Student: The target is a bacterial DUF86 domain-containing protein: MKEDLIFLQHITESINTIESHMLSVTKETFFESALIQDAVIRRIEIVGEATKNLSTELRGKYPYIPWRSMAGMRDVLIHEYFGVDLKLVWDTATKKIPKLKKQIEEIIKAEQ

The starting nanobody, numbered sequentially rather than by an antibody scheme, is: EVQLVESGGGTVQPGGSLRLSCEVSGTIVIIYQGGWDRQAPGKQRELVATISIDNKTTYADSVKGRFAISRDKDKNTVYLEMNNLKPEDTAVYYCDVFLKVIASGEYEESWGQGTQVTVSS

Computed backbone of the complex, before any changes:
């Protein structure tokens, strides 16, 4: 749908923001900085929320994208407020987000 | 290891109802996202319904008003109630969950082998 492109753009913008926050950030610095942690967590939450707003048609067309995990990350971060899993946040930001960026950009091109 | 047990599939006539179940067993888990996909012969896999841990749901347009997804936290089970079934609902239905395994603290997505739903007169 037309609105899918809006949510895909929100995902891309949040991914770019995560990359900006993580620029030159070491694992040690990340685990010591509540400021960086909170900024990245918020953007991961936005990615998950935007994913929930994508149509089932779009998500079905690109089944190799981990849509359920993307949406699920938002749920983890909201519901585990007693102890946010910072290792999960770190792994998401450094390992999963770079792959996802390329995949989402290709989808935006294809759906334009 | 996480095991998904799907049940409730079968053959019904048009207008009939079925309730699919997807129970996560083998270990203690927290399910953050559950869902059902389906695939008919010769067609693309289609996302049917999702449910979040906070009970927010989404549905494919083709099933809105007829299908209801729900979950039972105490049983680690996700359900799909399918009402007013039509021939076009004929497909293999797959349960898919994103979860945390409590013992290991690890997160994973797990899915079942699928259960056949057939709607024919």
């Amino acid at each position: 749908m037309k609105e899918d492109l809006i949510f895909l753009q929100h995902i891309t913008e949040s991914i770019n923001t995560i990359e900006s926050h993580m620029l030159s950030v070491t694992k040690e610095t990340f685990f010591e900085s509540a400021l960086i942690q909170d900024a990245v967590i918020r953007r991961i939450e936005i990615v998950g929320e935007a994913t929930k707003n994508l149509s089932t048609e779009l998500r079905g067309k690109y089944p190799y994208i981990p849509w359920r995990s993307m949406a699920g990350m938002r749920d983890v971060l909201i519901h585990e407020y007693f102890g946010v899993d910072l290792k999960l946040v770190w792994d998401t930001a450094t390992k999963k987000i770079p792959k996802l960026k390329k995949q989402i950009e290709e989808i935006i091109k294809a759906e334009q | 290891e996480v095991q998904l047990v799907e049940s409730g599939g079968g053959t019904v006539q048009p207008g009939g109802s079925l309730r699919l179940s997807c129970e996560v067993s083998g270990t203690i888990v927290i399910i953050y996202q559950g869902g059902w996909d389906r695939q008919a012969p010769g067609k693309q896999r289609e996302l049917v319904a999702t449910i979040s841990i906070d009970n927010k749901t989404t549905y494919a347009d083709s099933v809105k008003g007829r299908f209801a997804i729900s979950r039972d936290k105490d049983k680690n089970t996700v359900y799909l109630e399918m009402n007013n079934l039509k021939p076009e609902d004929t497909a293999v239905y797959y349960c898919d969950v994103f979860l945390k395994v409590i013992a290991s603290g690890e997160y994973e997505e797990s899915w079942g082998q699928g259960t056949q739903v057939t709607v024919s007169s």

Tutor: All structures and binding effects discussed here are computed predictions, not measurements.

Student: The first round applies p.Ile53Tyr and p.Asp54Asn to the binder's CDR2. What happens?

Tutor: Affinity is expected to stay about the same, so the starting design remains the template, the design each round builds on. Like isoleucine, Tyr53 rests against the target's Asp75 and His79, and it adds hydrogen bonds to both. Asn54, however, gives up a salt bridge to target Arg74. Gains and losses may cancel.

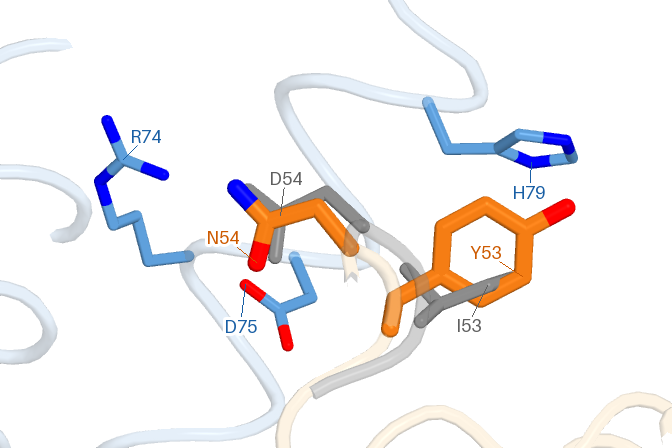
The edits p.Ile53Tyr and p.Asp54Asn, with old side chains in gray, new ones in orange, and target Arg74, Asp75 and His79 in blue. Each close-up shows one of several predicted models, with close polar atoms joined by dashes; the text follows the consensus of the predictions, so the two can differ.

Student: What about p.Ile53Arg with the CDR3 edits p.Asp96Glu and p.Phe98Gln?

Tutor: They are expected to reduce affinity sharply, and no reliable binding arrangement emerges. In the template, Ile53 lies against target Asp75 and His79, Asp96 pairs with target Arg68, and Phe98 covers target Ser69 and Gly72. Making hydrophobic residues polar while lengthening the acid may disturb too much at once.

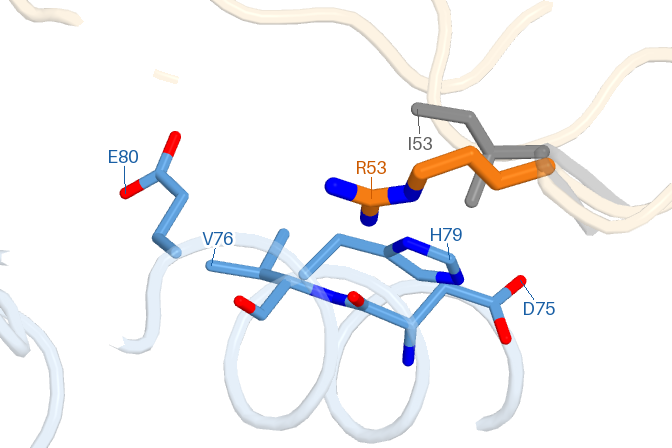
The edit p.Ile53Arg, overlaid on the template's pose near target Asp75, Val76, His79 and Glu80.

Student: And p.Thr50Pro with p.Tyr59Trp, both in CDR2?

Tutor: Predicted affinity is essentially unchanged, and the template stays. Before and after, binder position 50 only grazes the target's Arg59 and Arg68, and position 59 only grazes its Thr56, so little is gained or lost.

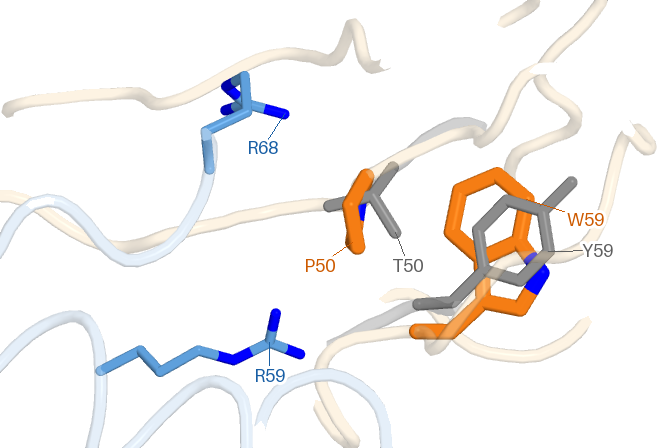
The edits p.Thr50Pro and p.Tyr59Trp, with target Arg59 and Arg68.

Student: What does p.Gln33Glu do in CDR1?

Tutor: It is expected to enhance affinity, and it enters the template. Glutamine touches target Arg68 and Ala71 and hydrogen-bonds to target Asp75. Glutamate, similar in size but charged, keeps the Arg68 contact and forms a salt bridge with target Lys52. That attraction plausibly outweighs having the negative Asp75 nearby and losing binder Tyr32's packing against target Glu80.

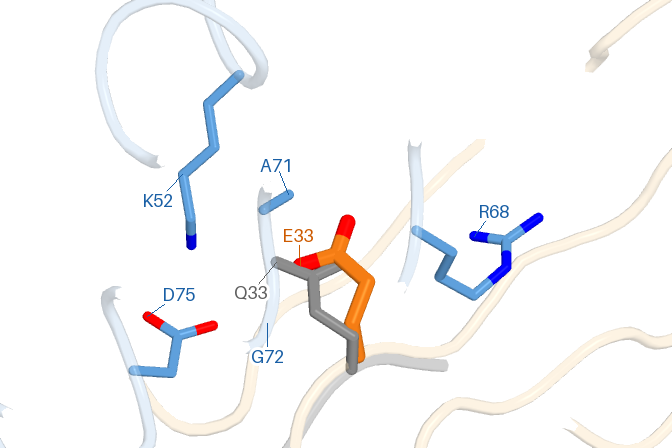
The edit p.Gln33Glu among target Lys52, Arg68, Ala71, Gly72 and Asp75.

Student: How does a round of p.Thr50Asp, p.Phe98Leu and p.Gly105Asn fare?

Tutor: This set is expected to enhance affinity, and all three are carried forward. Asp50 turns a glancing contact into a salt bridge with target Arg68. Leu98 still covers target Ser69 and Gly72, trading Arg68 for the hydrophobic Val76. In CDR3, Asn105 hydrogen-bonds to target Asp85, where glycine has no lasting partner.

The binder's framework also engages: Gln44 meets target Lys61, Arg45 meets target Pro63, and the Ala49 backbone bonds to target Arg68. Meanwhile, binder Tyr32 loses its bond to target Glu80, and Ile53 leaves target His79. No single edit can take the credit.

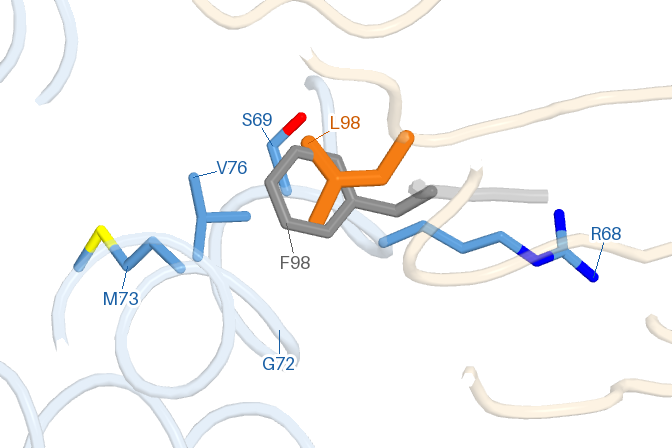
The edit p.Phe98Leu beside target Arg68, Ser69, Gly72, Met73 and Val76.

Student: What follows from p.Leu98Ser alone?

Tutor: Serine is expected to reduce affinity, so leucine stays. The small polar side chain still reaches target Ser69 but not Gly72 or Val76, probably leaving that helical surface poorly covered. Binder Tyr107 also shifts toward target Ser69 and away from Thr92 and Lys96. A new salt bridge from binder Lys100 to target Asp85 apparently cannot compensate.

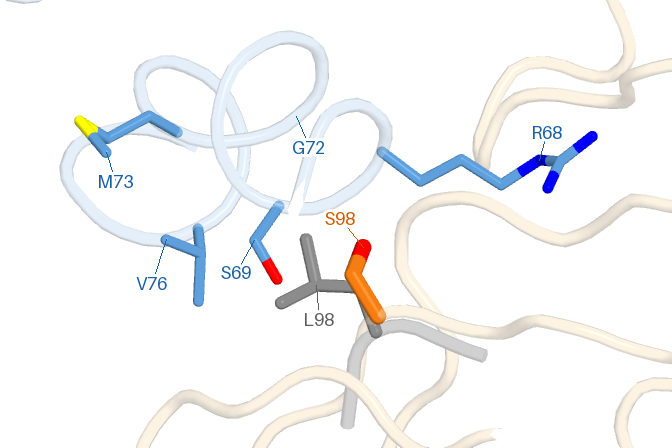
The edit p.Leu98Ser, facing target Ser69, Gly72 and Val76.

Student: Next come p.Gly34Ala in CDR1 and p.Asp54Tyr in CDR2. What is predicted?

Tutor: Together they are expected to enhance affinity, and the template takes both. The contacts do not explain why. Ala34, like glycine, hardly reaches target Arg68, and Tyr54 merely brushes target Asp75, replacing an aspartate that by now has no stable partner.

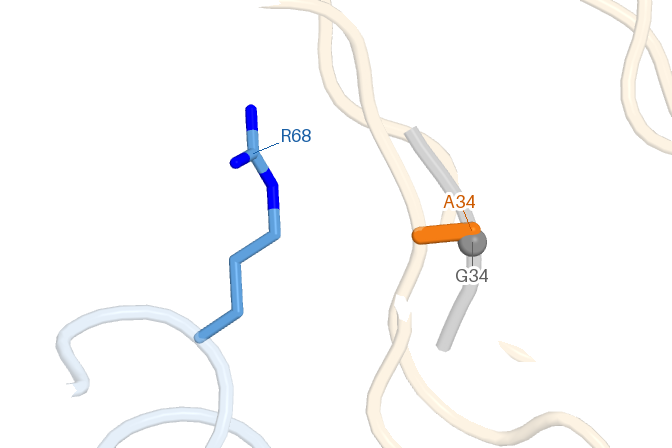
The edit p.Gly34Ala near target Arg68.

Student: How about p.Gly35Gln in CDR1 with p.Lys100Met in CDR3?

Tutor: A large drop in affinity is expected, with no dependable model of the complex, and neither edit is kept. Binder Gly35 only skims target Arg68, and Lys100 only skims target Val76 and Leu88, so lost contacts explain little. Glutamine might not fit in glycine's space, but that is a guess.

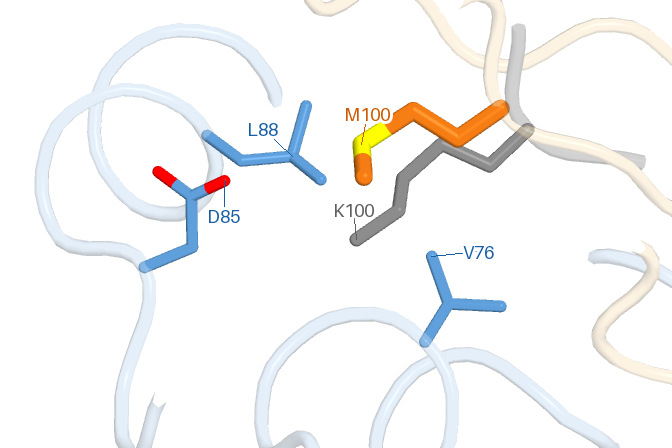
The edit p.Lys100Met, with target Val76, Asp85 and Leu88.

Student: Suppose the edits are p.Tyr32Asn, p.Asp50Glu and p.Ile53His?

Tutor: They are expected to reduce affinity greatly and are set aside. This variant cannot be placed with confidence. In the template, Tyr32 lies on target Asp75 and Val76, Asp50 now bridges target Arg59 and Arg68, and Ile53 is peripheral. Losing the aromatic ring or moving the acid outward could each be costly.

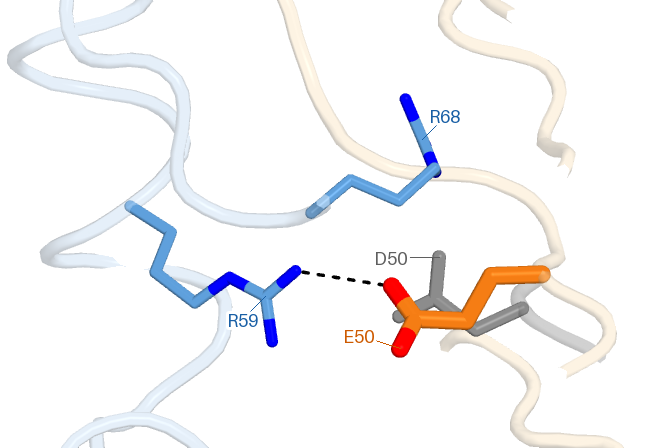
The edit p.Asp50Glu beside target Arg59 and Arg68.

Student: What is the effect of p.Tyr107Phe in CDR3?

Tutor: It is expected to reduce affinity, so tyrosine remains. Either ring nestles against target Met73, Val76, Leu88 and Lys96. Phenylalanine, though, lacks the hydroxyl for a hydrogen bond to target Thr92, and a backbone bond to Lys96 also disappears. Since this edit comes alone, it suggests that the site rewards polar anchoring as well as hydrophobic packing.

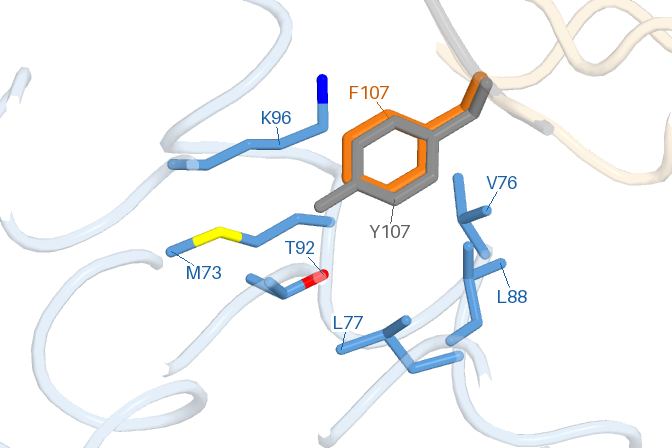
The edit p.Tyr107Phe among target Met73, Val76, Leu88, Thr92 and Lys96.

Student: And p.Ile31Val in CDR1 with p.Lys56Arg in CDR2?

Tutor: No real change in affinity is expected, and the template is unaltered. Both swaps are conservative, and neither position holds a steady contact with the target before or after.

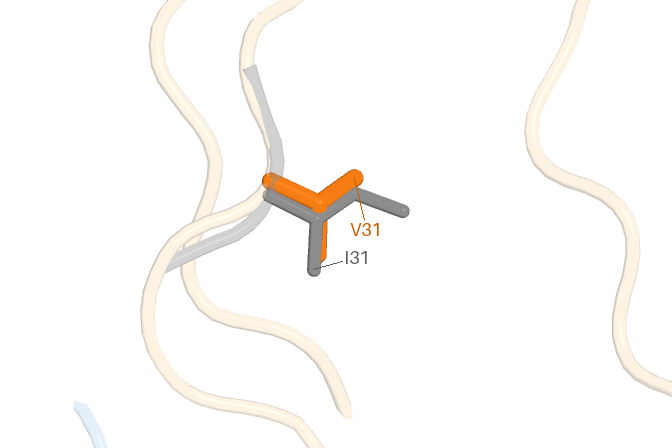
The edit p.Ile31Val, with no target residue near enough to draw.

Student: Another round combines p.Asp50Arg, p.Tyr54His and p.Asp96Thr. What then?

Tutor: Predicted affinity falls steeply, leaving no trustworthy pose, and the edits are dropped. Tyr54 makes little contact, but binder Asp50 and Asp96 both form salt bridges with target Arg68. Removing those acids and putting a positive charge near the target's arginines probably replaces attraction with repulsion.

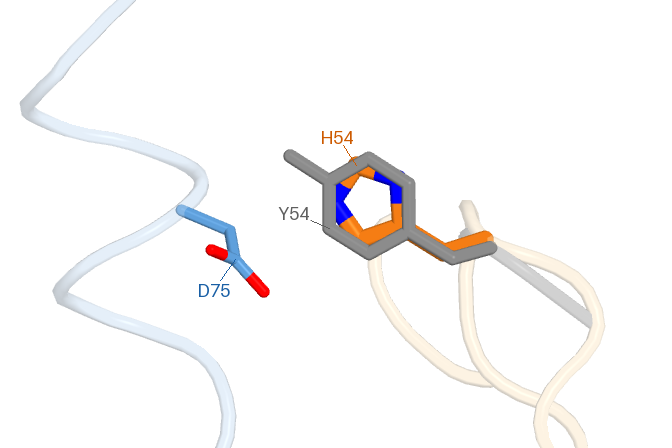
The edit p.Tyr54His, overlaid on the template's pose near target Asp75.

Student: What of p.Tyr32Phe, p.Tyr54Met and p.Leu98Pro?

Tutor: These are expected to reduce affinity severely, so the template stands. The variant's placement is uncertain. Phe32 could in principle keep tyrosine's packing against target Asp75 and Val76, and position 54 is marginal. Proline is a natural suspect, since it constrains the backbone where leucine covers target Ser69, Gly72 and Val76, but its effect is not isolated.

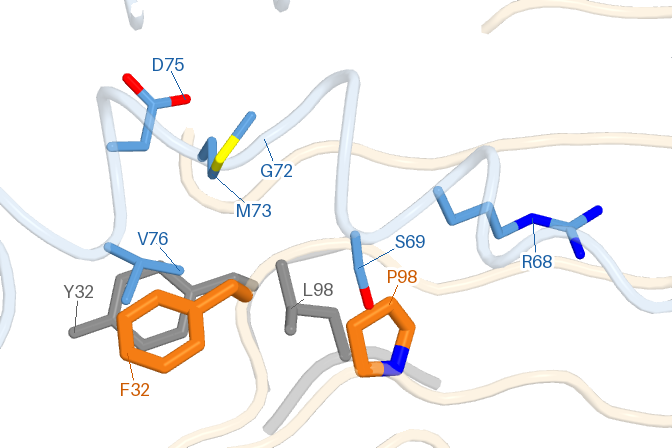
The edits p.Leu98Pro and p.Tyr32Phe, with target Ser69, Gly72, Asp75 and Val76.

Student: What if p.Asp50Thr, p.Tyr54Asp and p.Leu98Phe bring back the starting residues there?

Tutor: That is expected to reduce affinity greatly and is not adopted. Thr50 loses the salt bridges to target Arg59 and Arg68, Phe98 misses target Val76, and Asp54 scarcely meets target Arg74. Binder Gln44, Ala49 and Tyr107 lose contacts too. Binder Tyr32 regains target Glu80 and Glu33 regains target Lys52, but those interactions seem worth less than the ones surrendered.

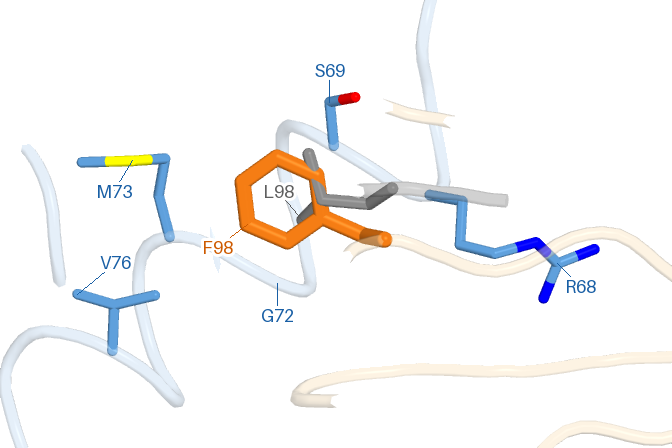
The edit p.Leu98Phe near target Arg68, Ser69, Gly72 and Val76.

Student: How do p.Leu98Ile and p.Glu106Pro behave in CDR3?

Tutor: Much weaker binding is expected, with no convincing pose, and both are discarded. Isoleucine branches closer to the backbone than leucine and may fit poorly over target Ser69 and Gly72. Binder Glu106 only brushes target Leu88, yet proline there could reshape the loop. Either edit might be responsible.

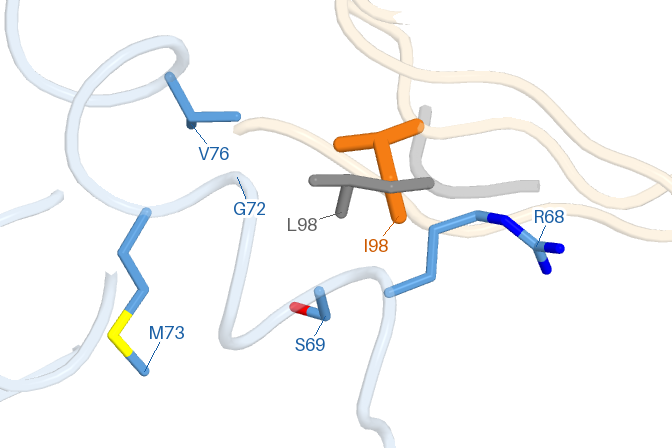
The edit p.Leu98Ile beside target Ser69, Gly72, Met73 and Val76.

Student: And p.Lys100Gly by itself?

Tutor: Glycine is expected to reduce affinity, so lysine is retained. Only faint contacts with target Val76 and Leu88 vanish, while binder Asn105 gains packing against Leu88. That hardly explains the result, though glycine may make the loop too flexible.

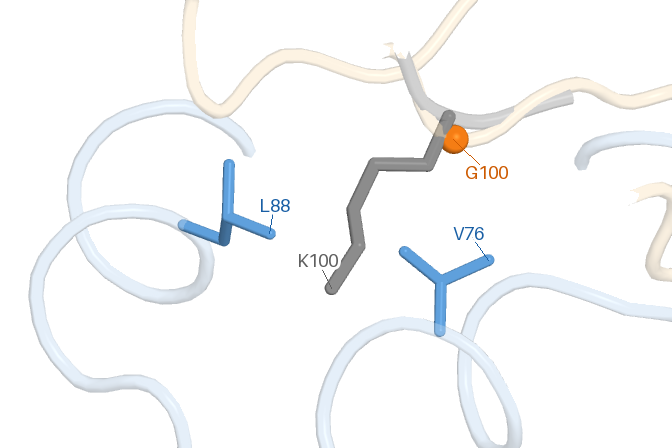
The edit p.Lys100Gly near target Val76 and Leu88.

Student: What comes of p.Tyr32Arg, p.Asp50Gln and p.Lys100Arg?

Tutor: The combination is expected to reduce affinity markedly and is left behind. No reliable complex is available to inspect. Binder position 100 stays positive, but position 32 loses the ring that lies on target Asp75 and Val76, and position 50 loses its charge. A more positive binder probably suits target Arg59 and Arg68 poorly.

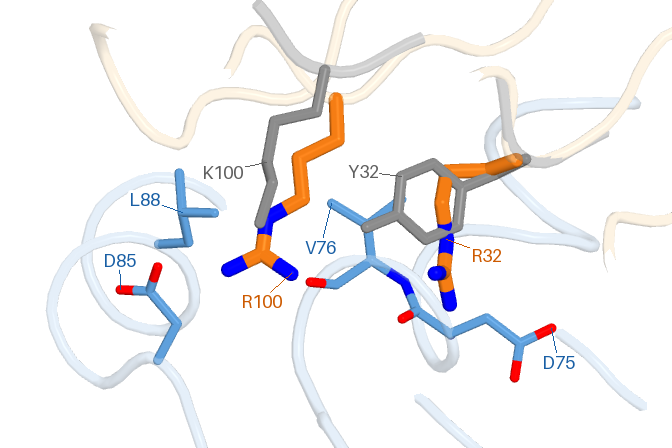
The edits p.Tyr32Arg and p.Lys100Arg, overlaid on the template's pose with target Asp75, Val76, Asp85 and Leu88.

Student: What about p.Asp96Asn with p.Asn105Leu?

Tutor: Expected affinity is far lower, so the template holds. Asn96 still touches and hydrogen-bonds to target Arg68, but a neutral amide cannot form the salt bridge. Leu105 loses the hydrogen bond to target Asp85. New contacts from binder Tyr54 and Lys100 do not appear to offset these losses, whose separate costs are unknown.

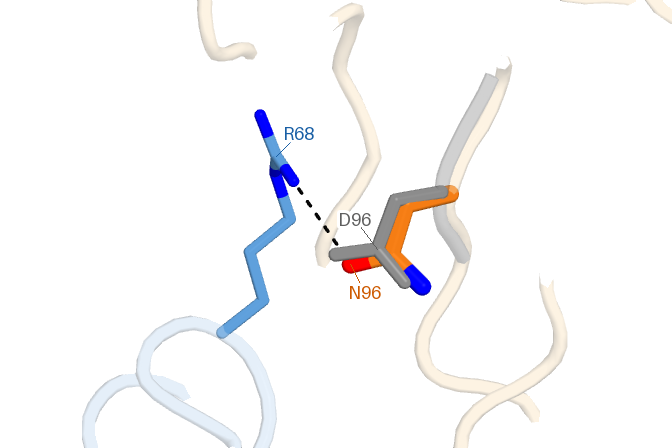
The edit p.Asp96Asn beside target Arg68.

Student: And p.Tyr32Gln, p.Tyr107Phe and p.Glu109Tyr?

Tutor: They are expected to reduce affinity drastically and are not kept. The binding geometry is unresolved. Phe107 is already unfavorable alone, Gln32 removes an aromatic contact, and Tyr109 replaces a CDR3 glutamate that leans on target Pro66 and hydrogen-bonds to target Ser69. The losses may add up.

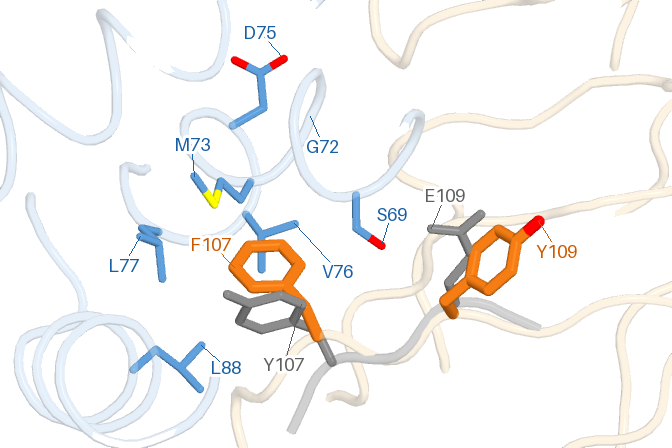
The edits p.Tyr107Phe and p.Glu109Tyr, overlaid on the template's pose with target Ser69, Met73, Val76 and Leu88.

Student: Which design is best overall?

Tutor: It is the template carrying p.Gln33Glu, p.Gly34Ala, p.Thr50Asp, p.Asp54Tyr, p.Phe98Leu and p.Gly105Asn: EVQLVESGGGTVQPGGSLRLSCEVSGTIVIIYEAGWDRQAPGKQRELVADISIYNKTTYADSVKGRFAISRDKDKNTVYLEMNNLKPEDTAVYYCDVLLKVIASNEYEESWGQGTQVTVSS

Its predicted affinity is far better than the starting design's, and its interface is modelled with moderate confidence.

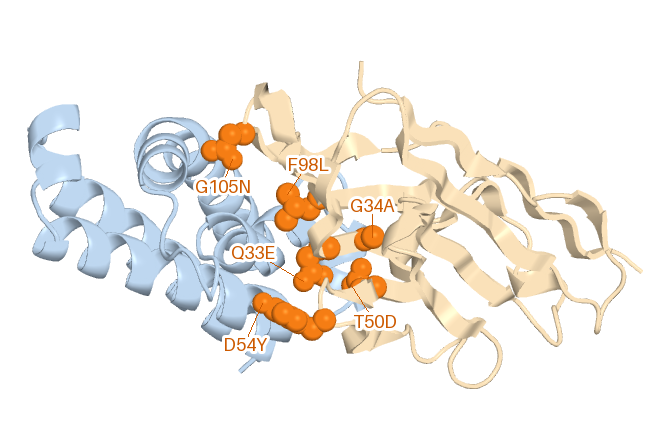
The whole final complex, with the target in pale blue, the binder in pale orange and side chains that differ from the start as orange spheres.

Student: So what does this target want from a binder?

Tutor: The predictions favor acids around target Arg68. Binder Asp37, Asp50 and Asp96 form salt bridges with it, and Asp50 also reaches target Arg59. Binder Glu33 lies against Arg68 too, although its bridge to target Lys52 is absent from the final model.

They also favor hydrophobic cover around target Val76, supplied by binder Tyr32, Leu98 and Tyr107, with the Tyr107 hydroxyl bonding to target Thr92. Polar partners complete the site: binder Asn105 for target Asp85, and binder Glu109 for target Ser69.

Single edits argue against serine at binder position 98, glycine at 100 and phenylalanine at 107. Combined edits suggest, less directly, keeping aspartate at 50 and 96 and avoiding proline at 98 and 106.